Designing a minibinder against a RusA family nuclease

How can a small protein cover exposed hydrophobic side chains when charged groups lie all around them? That is the problem posed by this site on a RusA family crossover junction endodeoxyribonuclease from Pediococcus. A helix displays leucines among lysine and arginine, while the neighbouring strands and loops mix aromatic, acidic and basic residues.

Target sequence: MIKLTIPGEPVSASRPRVTGRGFAFIAEPYRSYKKMAHQVIKKQYSAEPMQGTLHVQIKFYRSVQKRVSKVERLRRLSGVHRPTMKPDIDNLFKAVTDACTGVVWKDDNQIVSTKSEKFYSEEPRVEIYVEEL

The starting design, a minibinder of 78 residues: MFSEEELEFRARDQLNFMSRRYPSDEIIRLLQNERRAARARAEAAAAREGGEEEEARLRQYVRFLEMMLALLRRRLRQ

A model of the two together, with the target as the first chain:
């Protein structure tokens, strides 16, 4: 099992958009996040991409909003309250797997099992655990 | 659920945050009140059919609050 960490607030994947002139582009904040995540992952994983059957666990840690009460902040940072707002966990998963594809593994289709969880933290980040089955 | 190590880190980090902003006696009162409420809710969850997950989350929360109180009291002995 290997562990990888992407620093910063988790960002959801978004579909490419098309301009009125037909050019495709990826909107911010995902465009910048994808570039940063890819570079960070490459620094942490330098072996050949895994080719086997994978189990992937991802933990998403988002920051606590500044304007919450003292009590709500305690509840969030203890884990008793978890994020129940956007970004949606499936979109967060897609962003991470996009950043890992071609680096950690060859293709997302290798992922046959997964577990994803959203949490709060004072250090927003994404933790990725990869196990070949 | 967080590991013991992660819960300790979070408790210390949150206490440091609060200590920069609030007087210690205010922090103690808030943590004691919240611990009392969380314990009562954990007991209620334990008594309900299907309340096992909620009880576990609330008991982790109680432990988090206890870690904060213990650390703060240790610091105040100086």
């Amino acid at each position: 099992m290997i562990k990888l960490t992407i620093p910063g607030e988790p960002v959801s994947a978004s579909r490419p958009r098309v301009t009125g002139r037909g050019f495709a582009f990826i909107a911010e904040p995902y465009r910048s996040y994808k570039k940063m995540a890819h570079q960070v992952i490459k620094k942490q994983y330098s072996a050949e991409p895994m080719q086997g059957t994978l189990h992937v666990q991802i933990k998403f840690y988002r920051s606590v909003q500044k304007r919450v009460s003292k009590v709500e902040r305690l509840r969030r940072l203890s884990g008793v309250h978890r994020p129940t707002m956007k970004p949606d966990i499936d979109n967060l998963f897609k962003a991470v797997t996009d950043a890992c594809t071609g680096v950690v593994w060859k293709d997302d289709n290798q992922i046959v099992s997964t577990k994803s969880e959203k949490f709060y933290s004072e250090e927003p980040r994404v933790e990725i655990y990869v196990e070949e089955l | 659920m967080f590991s013991e190590e992660e819960l300790e880190f979070r408790a210390r980090d949150q206490l440091n945050f609060m200590s920069r902003r609030y007087p210690s006696d205010e922090i103690i009162r808030l943590l004691q009140n919240e611990r009392r409420a969380a314990r009562a809710r954990a007991e209620a969850a334990a008594a309900r059919e299907g309340g096992e997950e909620e009880e576990a989350r609330l008991r982790q929360y109680v432990r988090f609050l206890e870690m904060m109180l213990a650390l703060l009291r240790r610091r105040l002995r100086q």

All structures and binding outcomes here come from computation, and none was measured in an experiment. Each variant is made from and compared with the incumbent, the best design so far.

1. What does D13→K/Y61→W do in the binder's first and third helices? Predicted binding is far weaker, and the starting design remains the incumbent. Binder D13 originally sits beside the like-charged target E122, while binder Y61 rests against target L74, R75, S78 and V80. The variant cannot be placed reliably, so its contacts are unknown. Lysine should suit a nearby glutamate and tryptophan may be too bulky, but their effects cannot be separated.

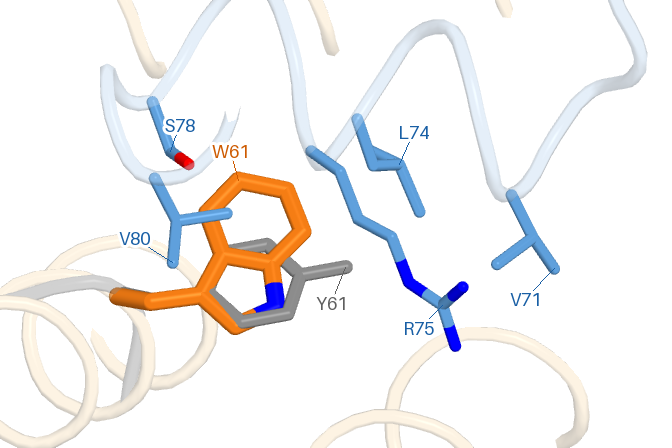
Binder Y61→W overlaid on the earlier design's pose, with the old side chain gray, the new one orange, and target V71, L74, R75, S78 and V80 blue. Throughout, dashed lines are the polar contacts of just the one model drawn; the text follows the consensus of the predictions, so the two can differ.

2. How does Y61→H fare in the binder's third helix? The modelled interaction gets stronger, and this variant becomes the incumbent. Histidine keeps tyrosine's contacts with target L74, R75, S78 and V80 and adds a hydrogen bond to S78. Binder R57 also settles against target V80. The smaller ring probably suits this spot because it offers the serine a polar partner while still covering its neighbours.

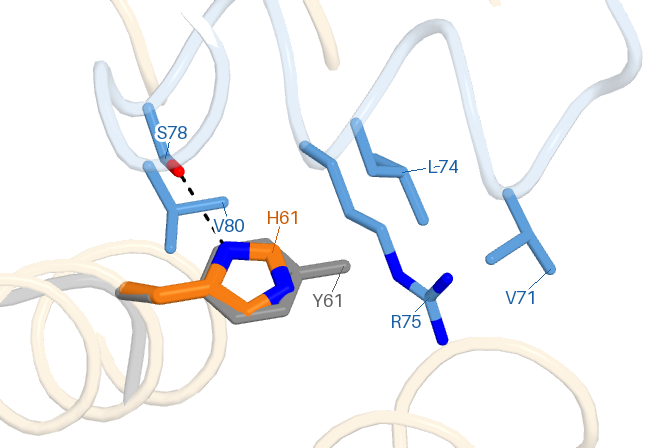
Binder Y61→H among target V71, L74, R75, S78 and V80.

3. What follows from F2→Y/Q60→L, in the binder's opening loop and third helix? The result is a large predicted loss, so neither is kept. Like phenylalanine, tyrosine touches target S78 and F119, but it loses G79 and gains a hydrogen bond to the Y120 backbone. Leucine only grazes target S78, whose backbone had a hydrogen bond from glutamine, and binder R57 leaves target V80. The lost bond is a plausible cause, though either replacement could be responsible.

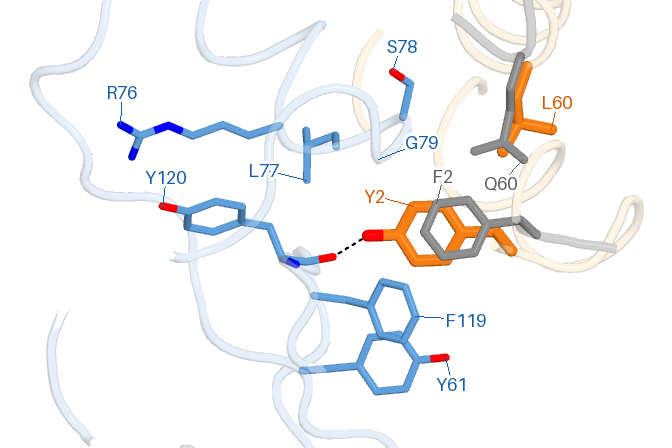
Binder F2→Y/Q60→L near target L77, S78, G79, F119 and Y120.

4. What is the effect of R10→L in the binder's first helix? It is expected to reduce affinity sharply, and the incumbent stands. Arginine forms hydrogen bonds to the backbone of target L77 and Y120, whereas the leucine variant has no dependable bound arrangement. Leucine cannot make those bonds, but that need not be the whole explanation: a bulky nonpolar group may itself fit poorly beside polar backbone.

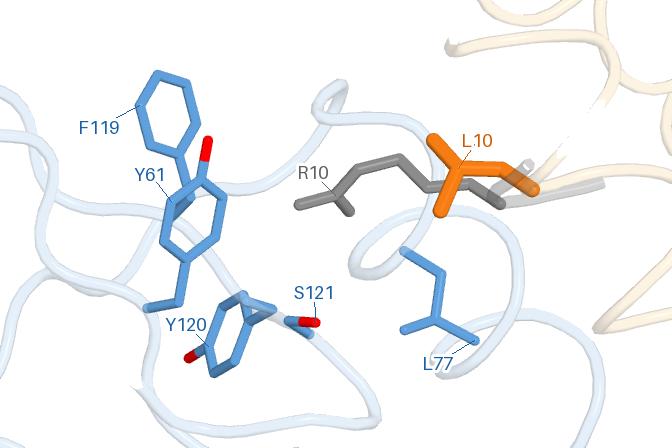
Binder R10→L beside target Y61, L77, F119, Y120 and S121.

5. What happens with F17→Y/M18→F in the binder's first helix? Predicted binding is stronger, and both replacements are carried forward. Either ring at position 17 lies against target R73. Methionine hardly reaches target L74, whereas phenylalanine contacts K70, R73 and L74. Binder Q14 also trades its contact with target L74 for a hydrogen bond to E122. The new phenyl ring may help by covering leucine and the hydrocarbon stems of the basic residues, although neither replacement is tested alone.

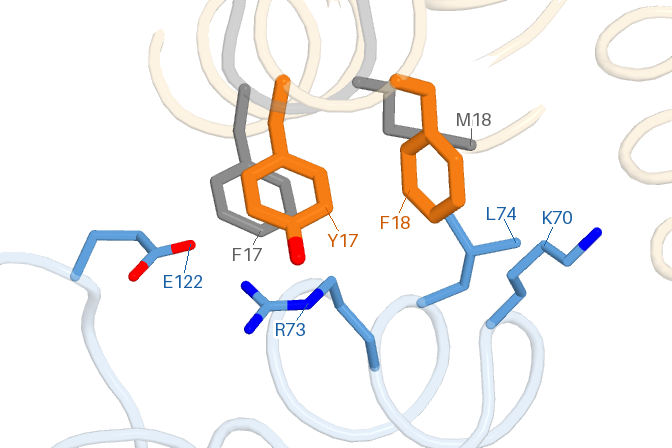
Binder F17→Y/M18→F with target K70, R73, L74 and E122.

6. How does D13→E/H61→F, in the binder's first and third helices, compare? The modelled interaction gets much weaker, and the pair is dropped. Aspartate sits near target E122, while glutamate finds no lasting partner. Phenylalanine touches the same residues as histidine but cannot hydrogen-bond to target S78. Binder Q14 loses its bond to target E122 and binder L58 leaves target V80, though binder E34 gains target V71. This fits a role for histidine's polarity without isolating it.

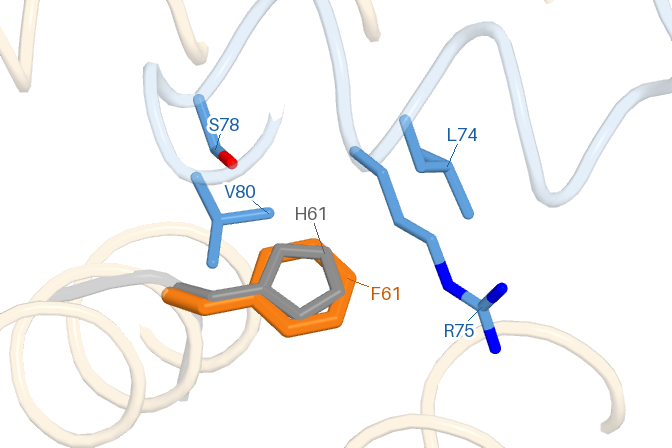
Binder H61→F beside target L74, R75, S78 and V80.

7. What comes of R10→F/F18→W in the binder's first helix? A large predicted loss leaves the incumbent in place. Beforehand, binder R10 bonds to the backbone of target L77 and Y120, and binder F18 covers target K70, R73 and L74. Afterwards the complex is too uncertain to describe. Either new ring could crowd its surroundings, but that is only an inference.

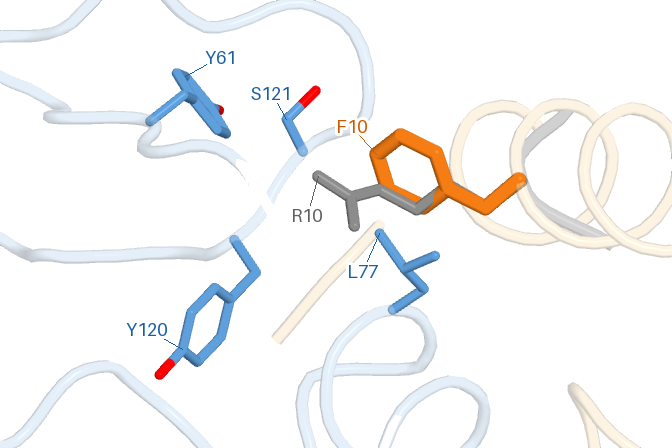
Binder R10→F overlaid on the earlier design's pose, near target Y61, L77, Y120 and S121.

8. What does R10→A/Q14→A do in the same helix? It is expected to enhance affinity, and both alanines join the incumbent. Arginine's bonds to the target backbone disappear, as do glutamine's packing against target R73 and L77 and its bond to E122. Each alanine merely brushes L77. Elsewhere, binder E6 gains a salt bridge to target K59 while nearing the like-charged E127, and binder D13 now neighbours target E123 instead of E122. Binder R57 and L58 both lose their packing on target V80. The contacts alone do not explain the gain, though small, helix-favoring side chains may let this helix seat more comfortably.

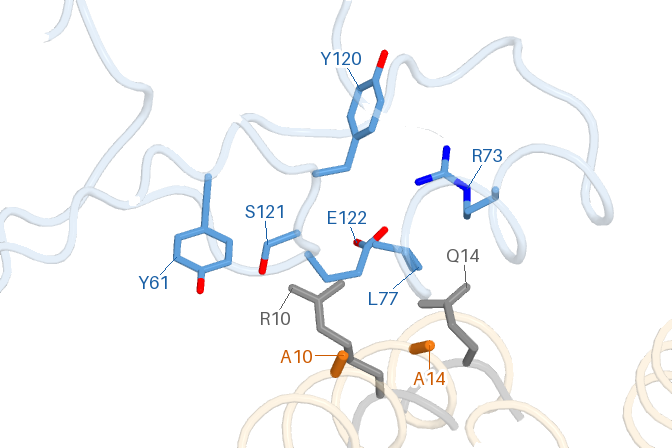
Binder R10→A/Q14→A near target R73, L77, Y120, S121 and E122.

9. How does L65→V fare in the binder's third helix? Predicted binding is about the same, and leucine stays. Leucine touches target L74, while the shorter valine makes no persistent target contact. That contact seems dispensable, perhaps because several other binder side chains surround L74.

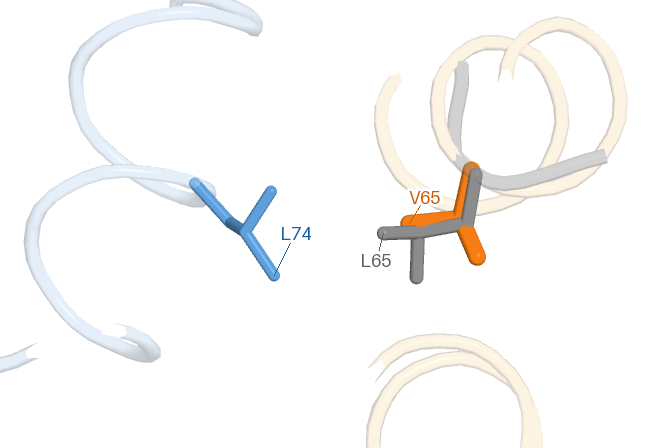
Binder L65→V and target L74.

10. What about L65→K at that position? Predicted binding is far weaker, so the incumbent is retained. Leucine's contact with target L74 gives way to a complex with no trustworthy placement. Since valine loses that contact harmlessly, the likelier problem is a charge in hydrophobic surroundings, which could disturb the interface or the binder's own fold.

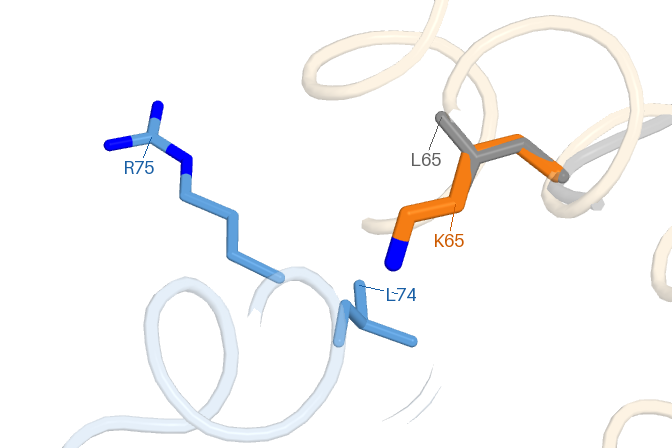
Binder L65→K overlaid on the earlier design's pose, beside target L74 and R75.

11. What follows from F18→W/H61→T in the binder's first and third helices? The pair is expected to reduce affinity greatly and is set aside. Both original rings touch target L74, with phenylalanine also covering K70 and R73 and histidine bonding to S78. No reliable contacts can be assigned to the variant. Tryptophan may be too large or threonine too short; tryptophan has now appeared in two losses, but always alongside another replacement.

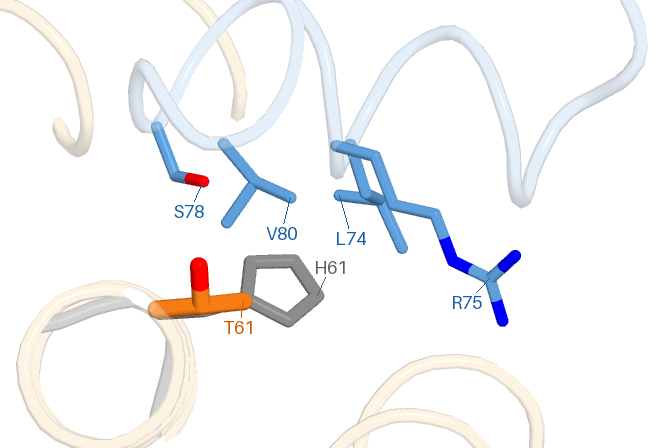
Binder H61→T overlaid on the earlier design's pose, with target L74, R75, S78 and V80.

12. What is the effect of F9→R in the binder's first helix? It brings a predicted gain and becomes part of the incumbent. Phenylalanine lies against target R125, and arginine preserves that contact while adding a salt bridge to target E127. Arginines can stack despite their shared charge, and here the adjacent glutamate probably more than offsets the repulsion.

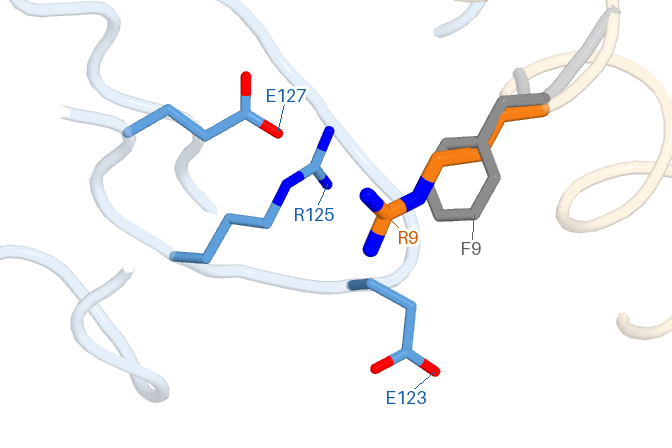
Binder F9→R with target E123, R125 and E127.

13. How does R57→W compare in the binder's third helix? The modelled interaction is essentially as strong as before, and the replacement is not kept. Arginine only skims target G79 and V80, whereas tryptophan lies against both and reaches R82. Binder D13 and L58 also gain contacts with target E122 and V80, respectively. The contacts do not reveal why this extra coverage brings no benefit.

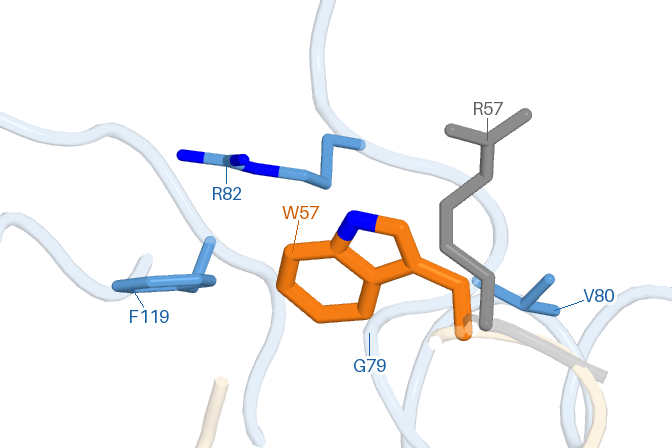
Binder R57→W near target G79, V80, R82 and F119.

14. What happens with L65→A in the binder's third helix? Expected affinity hardly changes, and the incumbent keeps leucine. Alanine, like valine, gives up steady contact with target L74. This supports the inference that the lysine variant suffers from what lysine introduces, more than from the missing leucine.

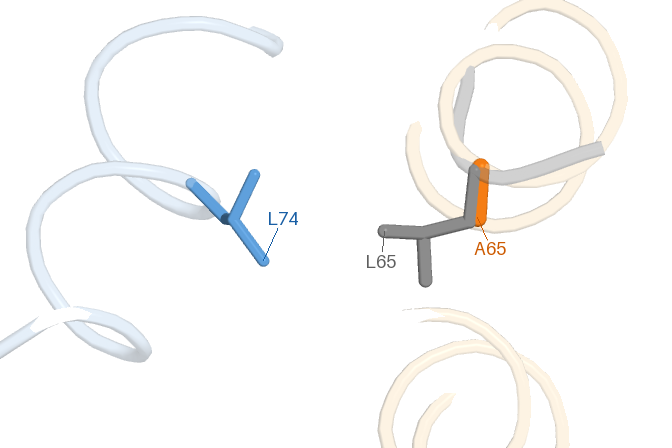
Binder L65→A and target L74.

15. What does E34→D do in the binder's second helix? Predicted binding holds roughly level, so glutamate remains. Both acids form a salt bridge with target R75. The long, flexible arginine can presumably accommodate a partner that is one carbon shorter.

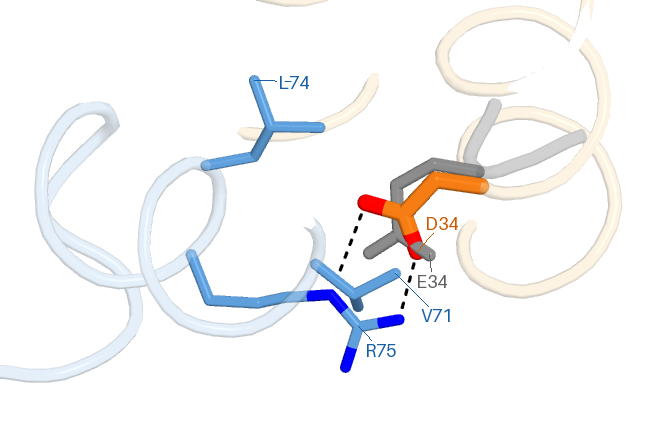
Binder E34→D beside target V71, L74 and R75.

16. How does L65→V fare now that the binder carries R9? There is again no appreciable predicted gain or loss, and the incumbent is unchanged. Valine lacks leucine's contact with target L74, as before. The new salt bridge on the first helix apparently does not alter this tolerance on the third.

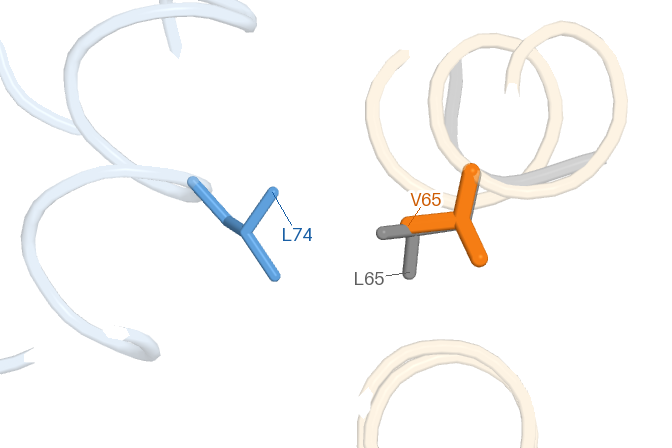
Binder L65→V next to target L74.

17. What comes of L31→I in the binder's second helix? Modelled affinity stays about where it was, and leucine is retained. Isoleucine, which branches nearer the backbone, loses leucine's steady contact with target L74. Binder D13 and E34 gain packing against target E122 and R75, respectively. These shifts may compensate, or the lost contact may contribute little.

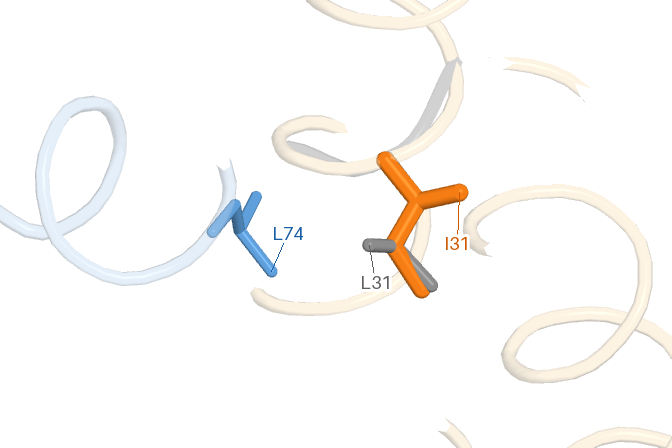
Binder L31→I and target L74.

The best design overall is variant 12, which carries F9→R/R10→A/Q14→A/F17→Y/M18→F/Y61→H. Its predicted binding is far stronger than that of the starting design, and its interface is modelled with confidence.

Final sequence: MFSEEELERAARDALNYFSRRYPSDEIIRLLQNERRAARARAEAAAAREGGEEEEARLRQHVRFLEMMLALLRRRLRQ

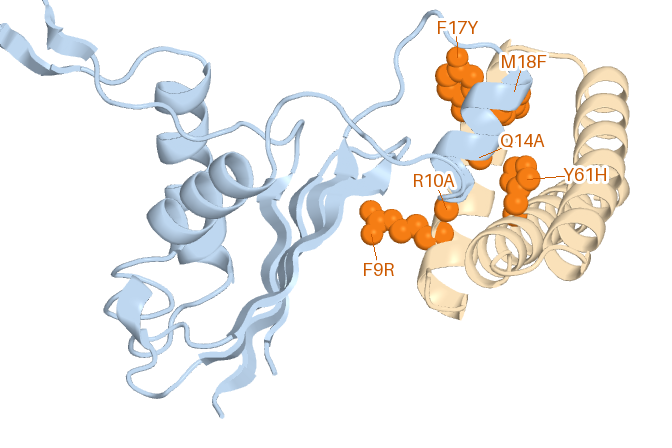
The whole final complex, with the target pale blue, the binder pale orange, and side chains that differ from the start as orange spheres.

What does this target want from a binder? The predictions favor a hydrophobic cover over target L74, supplied by binder F18, L30, L31, F64, L65 and M68. Position 31 tolerates isoleucine, and position 65 accepts smaller nonpolar residues. Beside this patch, the favored residue at binder position 61 is histidine, which combines ring packing with a hydrogen bond to target S78. Binder Q60 bonds to that serine's backbone, and binder F2 covers target S78, G79 and F119. In the final model, binder Y17 both rests against and hydrogen-bonds to target R73.

Around this core, the favored design pairs opposite charges: binder E6 with target K59, binder R9 with target E127, binder E26 with target K70, and either acid at binder position 34 with target R75. Alanines are favored at binder positions 10 and 14, at least together.

The predictions argue against leucine at binder position 10 and lysine at 65. With less certainty, because these appear only in pairs, they also discourage tyrosine at 2, phenylalanine at 10, lysine or glutamate at 13, tryptophan at 18, leucine at 60, and tryptophan, phenylalanine or threonine at 61.